# Mutating a minibinder against a Prevotella TM2 domain protein

The target was a TM2 domain protein from Prevotella, and its sequence here may represent just one domain. The site was mostly helical, with both hydrophobic and charged side chains, and the binder was a 64-residue, two-helix miniprotein. All structures and binding outcomes here were computed rather than measured.

Target sequence: MDAQSIDQLMMLNGNKLPMEALQEVRNMLEGMDAQTARIRFAVMKDPLIALILSIFAGTLGVDRIYVGDIGLGVLKLITCGGFFIWYLYDLFVIMDKAREKNYWLLKTGVDC

Starting binder: SLEKLRRVLRAFIDAAREADRARRDALRIAETGGEEEVERAERNVARVHEESVRRMLEAVEEAA

The two are predicted to dock like this:
């Protein structure tokens, strides 16, 4: 892809990726087809939505289900948000978990 | 109640699965599809994502 298209995608979607990975992501996009990049960014999960789910339904483990950690989501439900402690922990980390999942999706092209 | 909690969780899982299917379909189209197909896939993913989030939030409100 050309640098202008990469800048556009990064400006629109950079908040969905780990800050420390942004340069690596730019390098990957230089070798990536425009259609592939557009779709991979389009399917990314939104860290802000993950945070909203953590706030309103975090004790049910739904925030973990949204980011793709279904096993942890079920465990969080069984423990009622980990006796509130896991719920509080996830308020601080769930956005970064979403960003990490998005990074691997962009890198591999597989939704995991 | 326990049944209400189960319904909310089921609604979340169903919404997430529908969104996951749309995402996987879009990723497949990106590998082989033309420009028109990619644009449709982008719009479909956005629509399904928005719908799944709305259903998740509605389920939270119902549980309250």
């Amino acid at each position: 892809m050309d640098a202008q298209s990469i800048d556009q995608l990064m400006m629109l979607n950079g908040n969905k990726l780990p800050m420390e990975a942004l340069q690596e992501v730019r390098n990957m996009l230089e070798g990536m087809d425009a259609q592939t990049a557009r779709i991979r960014f389009a399917v990314m999960k939104d860290p802000l939505i993950a945070l909203i789910l953590s706030i309103f339904a975090g004790t049910l483990g739904v925030d973990r289900i949204y980011v793709g950690d279904i096993g942890l989501g079920v465990l969080k439900l069984i423990t009622c948000g980990g006796f509130f402690i896991w719920y509080l922990y996830d308020l601080f980390v769930i956005m970064d978990k979403a960003r990490e999942k998005n990074y691997w999706l962009l890198k591999t092209g597989v939704d995991c | 109640s326990l049944e209400k909690l189960r319904r909310v969780l089921r609604a979340f899982i169903d919404a997430a699965r529908e969104a996951d299917r749309a995402r996987r379909d879009a990723l497949r189209i990106a590998e082989t599809g033309g420009e028109e197909e990619v644009e449709r896939a982008e719009r479909n993913v956005a629509r399904v994502h928005e719908e799944s989030v709305r259903r998740m939030l509605e389920a939270v409100e119902e549980a309250a």

At the start, binder residues Leu5, Val8, Leu9, Phe12 and Ile13 covered a hydrophobic patch formed by target Leu60, Val62, Ile65 and Leu77. Binder Ala26, Leu27, Ala30, Val38 and Val45 gathered around target Ile39 and Val43, with salt bridges nearby. Each mutant was built on and compared with the best design so far, called the reference.

1. Per the model, Glu35→Gln/Glu42→Gln probably impaired recognition of the target. Binder Glu42 had formed a salt bridge with target Arg38, while Glu35 only grazed target Gln35. The mutant could not be placed reliably on the target. Losing the bridge was a plausible cause, though neither mutation was tested alone.

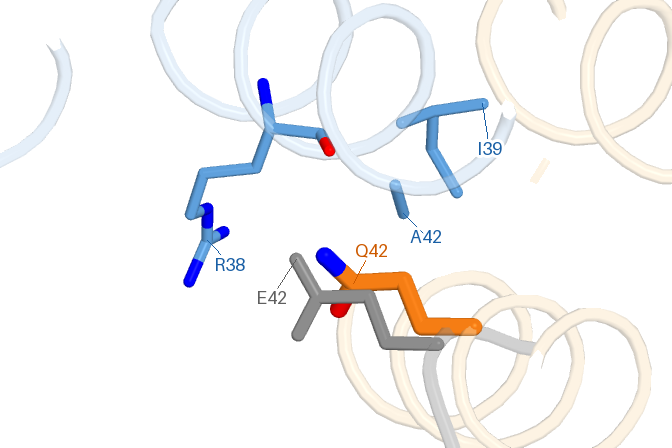
Glu42→Gln is shown with the old side chain gray, the new one orange, and target Arg38, Ile39 and Ala42 blue. Throughout, dashed lines are the polar contacts of just the one model drawn; the text counts only contacts that most of the models share.

2. Carrying Val8→Ile/Ala26→Lys, the binder was predicted to be severely impaired in binding relative to the reference. Val8 had rested on target Leu60 and Ala26 on target Ile39, and no dependable complex emerged afterward. Either larger side chain could have crowded its hydrophobic partner.

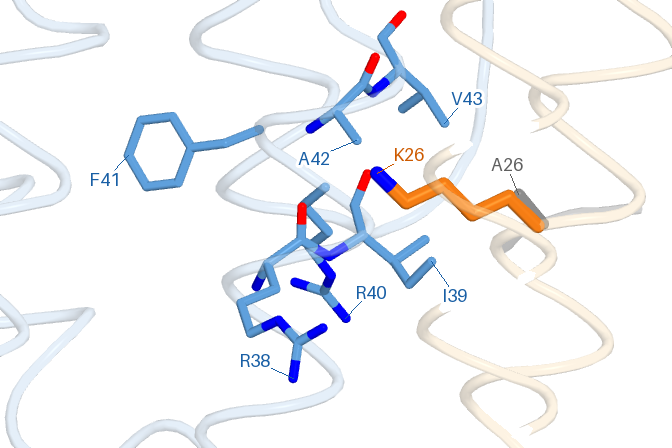
Ala26→Lys is overlaid on the earlier design's pose, near target Ile39, Ala42 and Val43.

3. Glu3→Gly/Arg23→His/His49→Asn likely made a better binder than the reference in the model, and all three were kept. His23 still met target Val43, giving up arginine's salt bridge to target Asp111 but also its like-charge encounter with target Lys45. Asn49 traded packing against target Tyr66 for a hydrogen bond to the backbone of target Ala42, which binder Val45 now also touched. Position 3 made no lasting contact, so the other two seemed the likelier contributors.

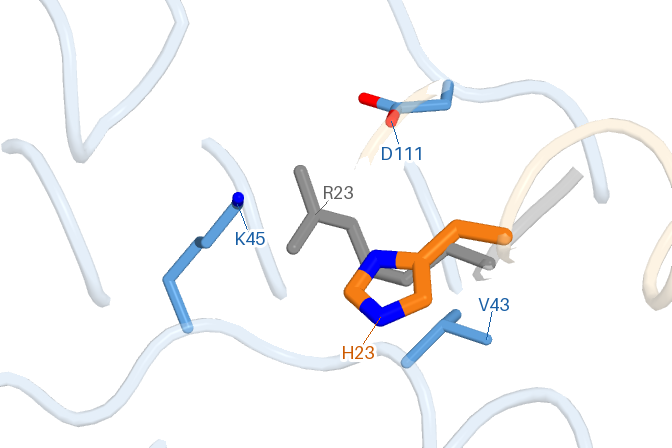
Arg23→His appears with target Val43, Lys45 and Asp111.

4. With Ala41→Ile engineered in, the target was expected to find the binder a looser partner. Both side chains only brushed target Ile39, so the contacts did not explain the decline.

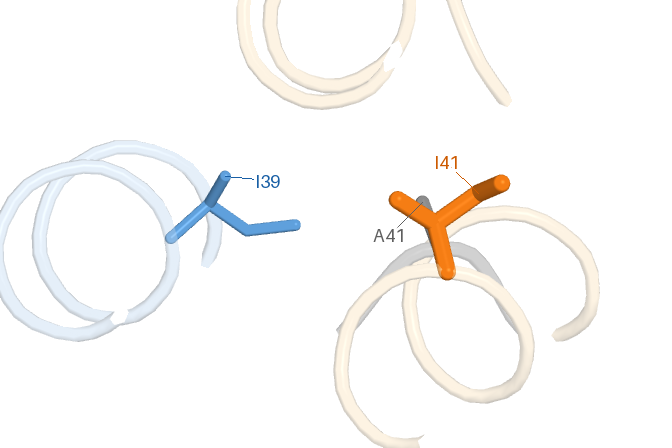
Ala41→Ile is shown beside target Ile39.

5. For the Asp25→Thr mutant, predicted affinity held steady. Neither residue engaged the target consistently from this spot on the first helix, and the reference stayed as it was.

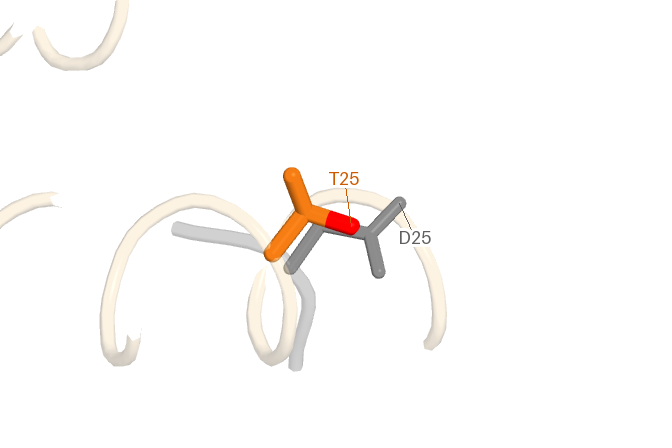
Asp25→Thr has no target residue close enough to draw.

6. According to the model, Glu35→Lys probably enhanced recognition, and this mutant became the reference. Position 35, on the second helix, merely skimmed target Gln35 before and after. Reversing the charge may have had a longer-range effect, but no direct contact accounted for the gain.

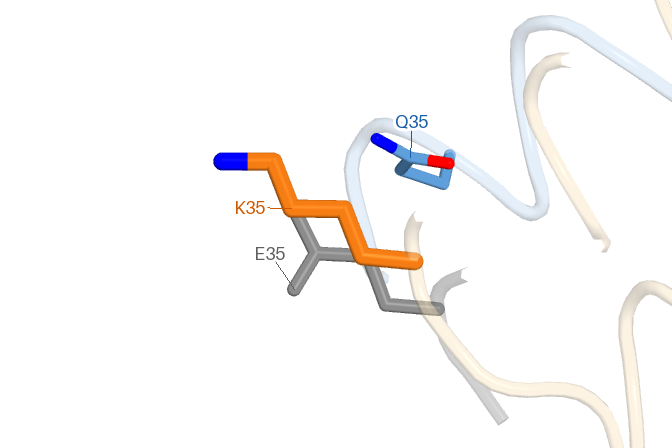
Glu35→Lys appears next to target Gln35.

7. With Leu9→Ala/Ile13→Gln/Val53→Leu, the binder was greatly impaired in computed binding. Ala9 and Gln13 settled against target Leu77 and Ile65, respectively, but Leu53 lost valine's contact with target Ile49. Binder Met56 also left target Tyr66, and binder Val60 left target Phe56. This suggested disturbed packing along the second helix, although no single mutation could be blamed.

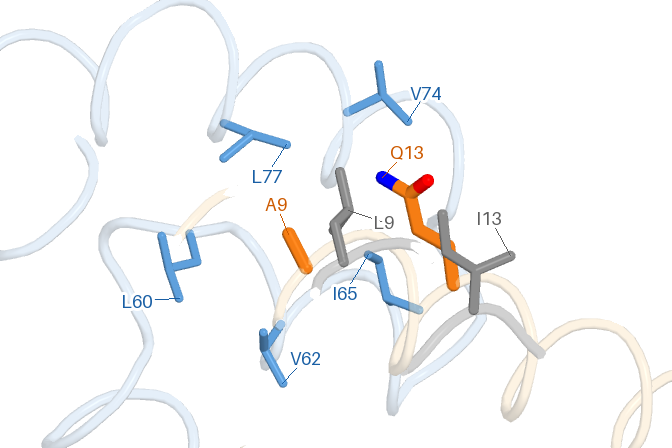
Leu9→Ala/Ile13→Gln is shown with target Leu60, Val62, Ile65, Val74 and Leu77.

8. Glu39→Val likely gave a poorer binder than the reference, as modelled. A faint contact with target Gln35 disappeared, as did the packing of binder Glu42 on target Ile39 and binder Val60 on target Ala57. Valine suits helices less well than glutamate and may have shifted the second helix.

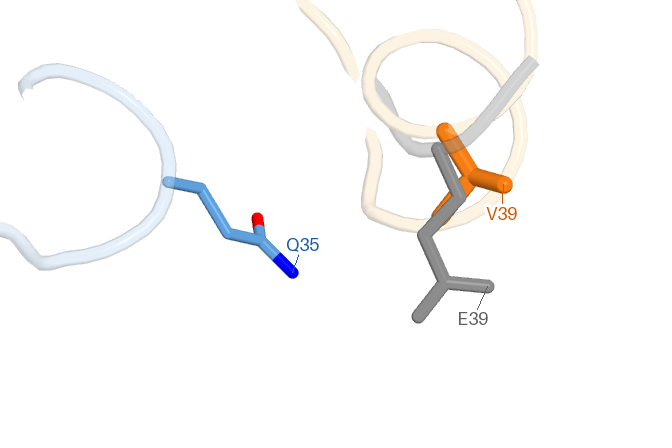
Glu39→Val is drawn with target Gln35.

9. Introducing Glu42→Lys/Leu57→Met was predicted to give the target a far looser partner. Glu42 had lain against target Arg38 and Ile39, while Leu57 lightly touched target Ile52 and Leu53. No reliable bound arrangement remained. Lysine would turn the attraction to Arg38 into repulsion, a reading consistent with the first mutant, though again not isolated.

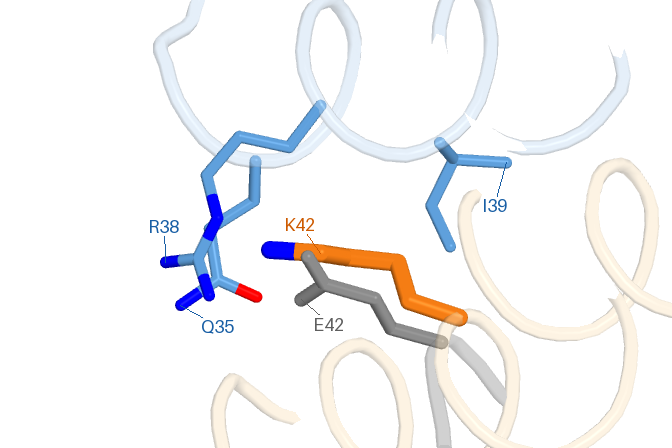
Glu42→Lys is overlaid on the earlier design's pose, beside target Gln35, Arg38 and Ile39.

10. For His23→Phe/Leu27→Gln/Val45→Tyr, predicted affinity declined sharply. All three original residues had contacted target Val43, and Leu27 also reached target Arg40, Leu105 and the loop from Gly109 to Asp111. The mutant's placement was uncertain, perhaps because larger rings and a polar glutamine fitted this close-packed region poorly.

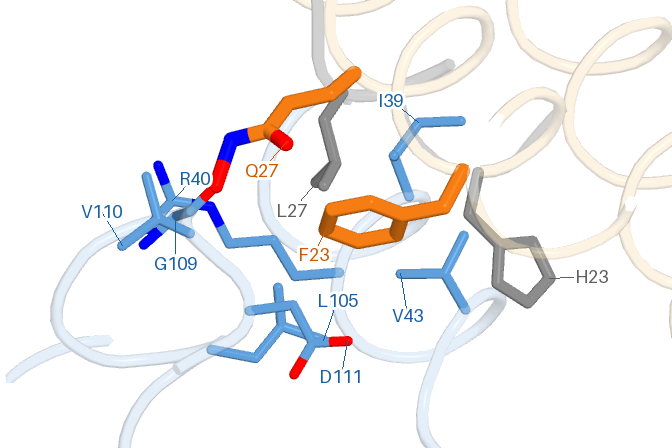
His23→Phe/Leu27→Gln appears with target Ile39, Arg40, Val43, Leu105 and Asp111.

11. Per the model, Leu27→Lys/Ala30→Leu/Val38→Ile probably impaired recognition severely. Ala30 and Val38 had both sat against target Ile39, near Leu27's contacts with target Val43 and Leu105. No convincing complex formed, and either a buried charge or the extra bulk could have been responsible.

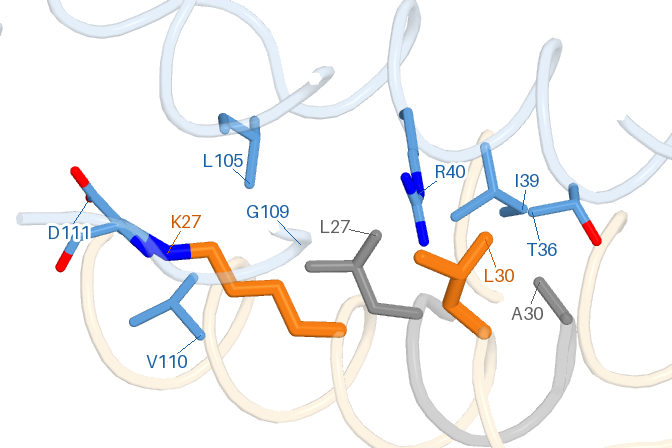
Leu27→Lys/Ala30→Leu is shown near target Thr36, Ile39, Arg40 and Leu105.

12. Carrying Phe12→Ala, the binder was improved in predicted binding and became the reference. Alanine lost the ring's contact with target Leu53 but retained target Val62 and Ile65. Binder Leu5, Leu9 and Ile13 gained packing against target Leu77, Val74 and Ile70, respectively, while contacts with target Gly109 and Phe56 were lost elsewhere. Removing the ring apparently let the first helix sit more snugly on the hydrophobic patch.

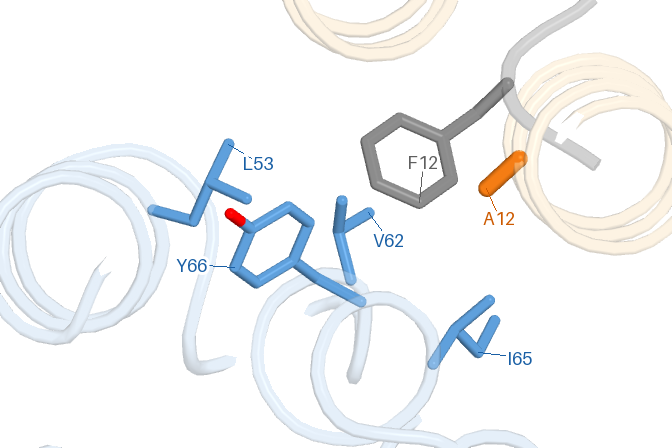
Phe12→Ala is drawn among target Leu53, Val62, Ile65 and Tyr66.

13. Ala26→Lys alone likely made a much poorer binder than the reference in the prediction. Alanine had only grazed target Ile39, yet the lysine mutant could not be positioned with confidence. There was presumably little room for a long, charged side chain, which could also explain the second mutant.

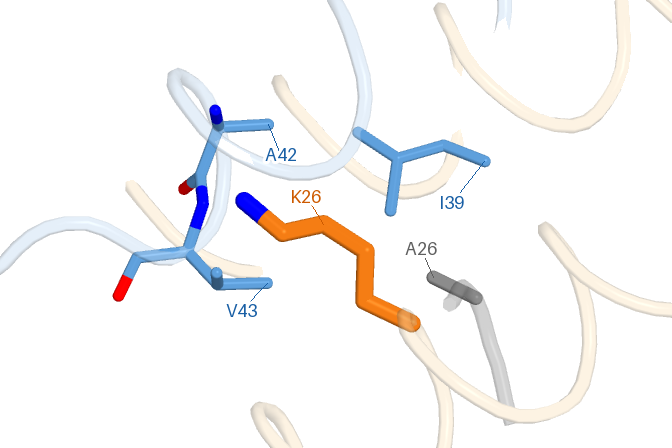
Ala26→Lys appears with target Ile39, Ala42 and Val43.

14. With Gly34→Ser built in, the target was expected to find the binder an essentially unchanged partner. This loop position lost only a marginal contact with target Gln35, and the mutation was not kept.

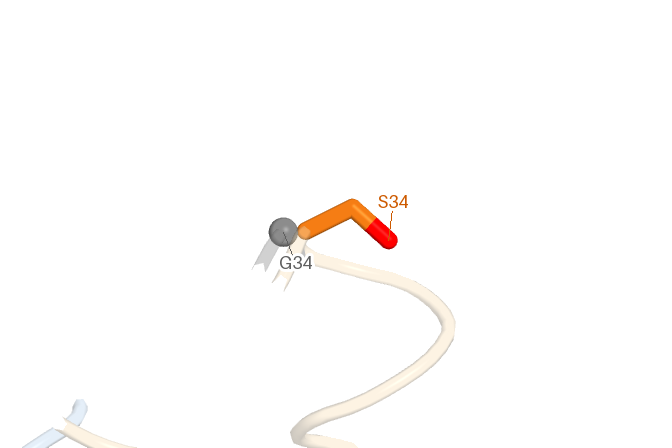
Gly34→Ser is shown with no target residue in drawing range.

15. For Glu37→Ser, computed affinity stayed about level. Neither side chain had a stable target contact from this position on the second helix, and the reference retained glutamate.

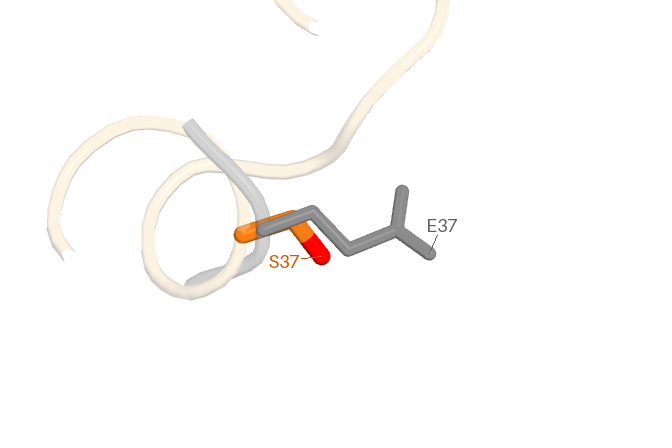
Glu37→Ser appears without any nearby target residue.

16. The model indicated that Leu5→Ala/Asp20→Leu probably enhanced recognition, and both were carried forward. Asp20 had formed a salt bridge with target Lys45 but sat near the like charge of target Asp111. Leu20 instead nestled against target Asp111 and Cys112. Binder His23 now also packed against Asp111, and binder Arg24 hydrogen-bonded to its backbone. Ala5 kept only a light touch on target Leu77, binder Leu9 gained target Ile65, and the second helix shed some packing. Relieving repulsion at the target loop was a plausible explanation, though the mutations were not separated.

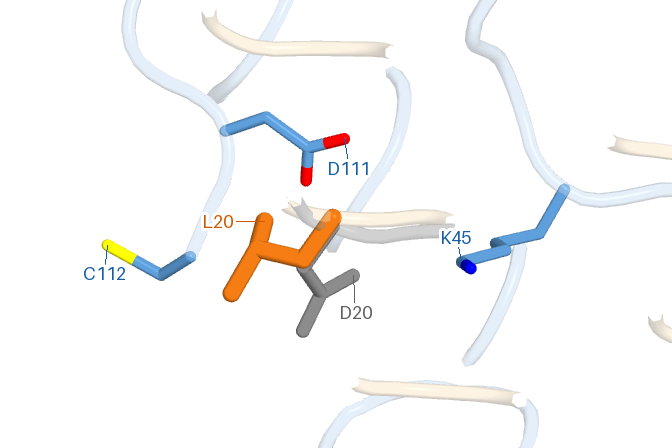
Asp20→Leu is shown with target Lys45, Asp111 and Cys112.

17. Bearing Ala12→Leu/His23→Arg/Lys35→Glu, the binder was heavily impaired in modelled binding. Ala12 had fitted against target Val62 and Ile65, His23 had hydrogen-bonded to target Asp111, and Lys35 had brushed target Gln35. The mutant had no trustworthy bound pose. It restored bulk at position 12 and reversed two retained mutations, any of which might have contributed.

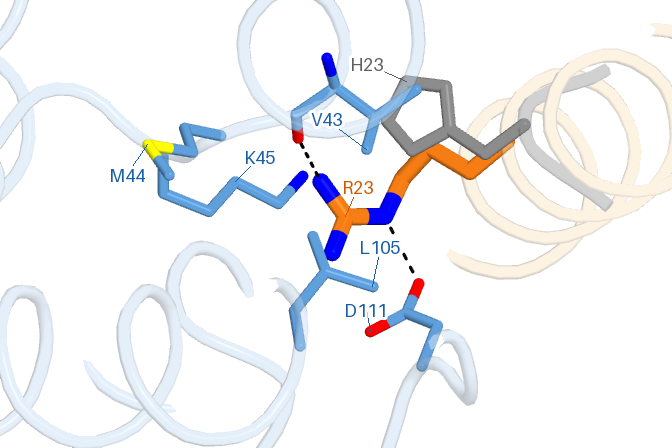
His23→Arg is drawn near target Val43, Lys45 and Asp111.

18. Ala16→Glu/Leu20→Ile/Leu27→Ile was likely on par with the reference in predicted binding, and was not adopted. Glu16 added a salt bridge to target Lys45 and leaned on target Ile65, which alanine had scarcely reached. Ile20 preserved leucine's contacts. Ile27, however, exchanged target Ile39, Arg40 and Leu105 for Gly109, and binder Glu42 lost packing against target Arg38. Gains and losses may have cancelled.

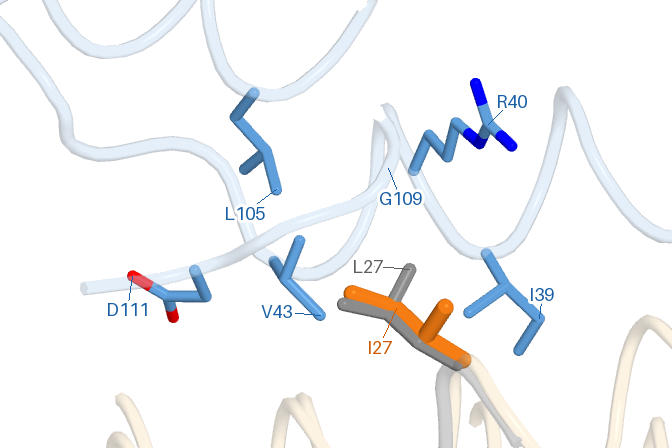
Leu27→Ile appears with target Ile39, Arg40, Leu105 and Gly109.

19. For Arg24→Lys, predicted affinity held roughly steady, leaving the reference in place. Arginine's hydrogen bond to the backbone of target Asp111 gave way to a glancing contact, suggesting that this bond contributed little.

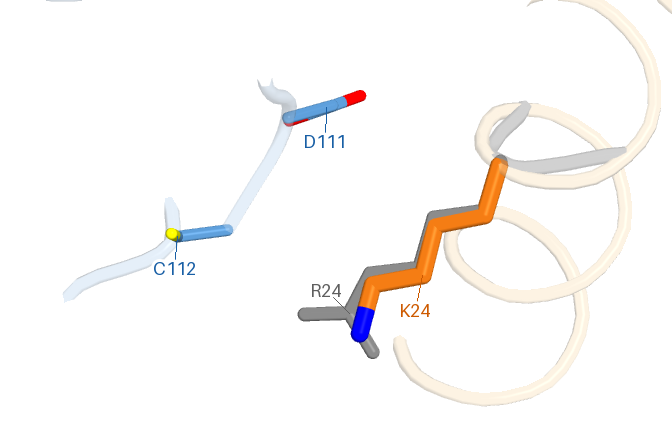
Arg24→Lys is shown beside target Asp111 and Cys112.

The best design overall was mutant 16, which carried Glu3→Gly/Leu5→Ala/Phe12→Ala/Asp20→Leu/Arg23→His/Glu35→Lys/His49→Asn. It was predicted to bind far better than the starting binder, with a confidently modelled interface.

Final binder: SLGKARRVLRAAIDAAREALRAHRDALRIAETGGKEEVERAERNVARVNEESVRRMLEAVEEAA

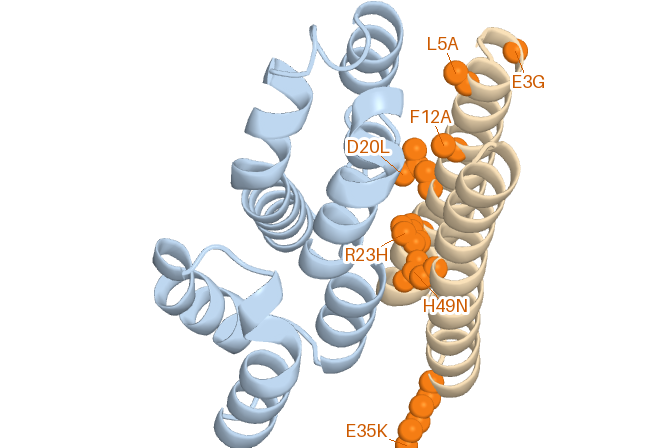
The whole final complex shows the target in pale blue and the binder in pale orange, with side chains that differ from the start as orange spheres.

The predictions favored hydrophobic coverage without excess bulk. Binder Val8, Leu9, Ala12 and Ile13 covered the patch around target Val62 and Ile65, with alanine preferred over phenylalanine at position 12. Binder Val53, Met56, Leu57 and Val60 extended that coverage along the second helix. Around target Ile39 and Val43, the favored binder had small residues at 26 and 30 and medium-sized aliphatic ones at 27, 38 and 45, although much of this evidence came from combined mutations.

With the same caveat, the predictions favored an acidic residue at binder position 42 opposite target Arg38, an aliphatic residue at 20 and histidine at 23 beside target Asp111, and asparagine at 49 facing the backbone of target Ala42. Tested singly, lysine outperformed glutamate at binder position 35, while Ala41→Ile, Glu39→Val and especially Ala26→Lys were disfavored. More broadly, the predictions argued against crowding target Ile39 and Val43 with large or charged side chains, or giving up the salt bridge to target Arg38.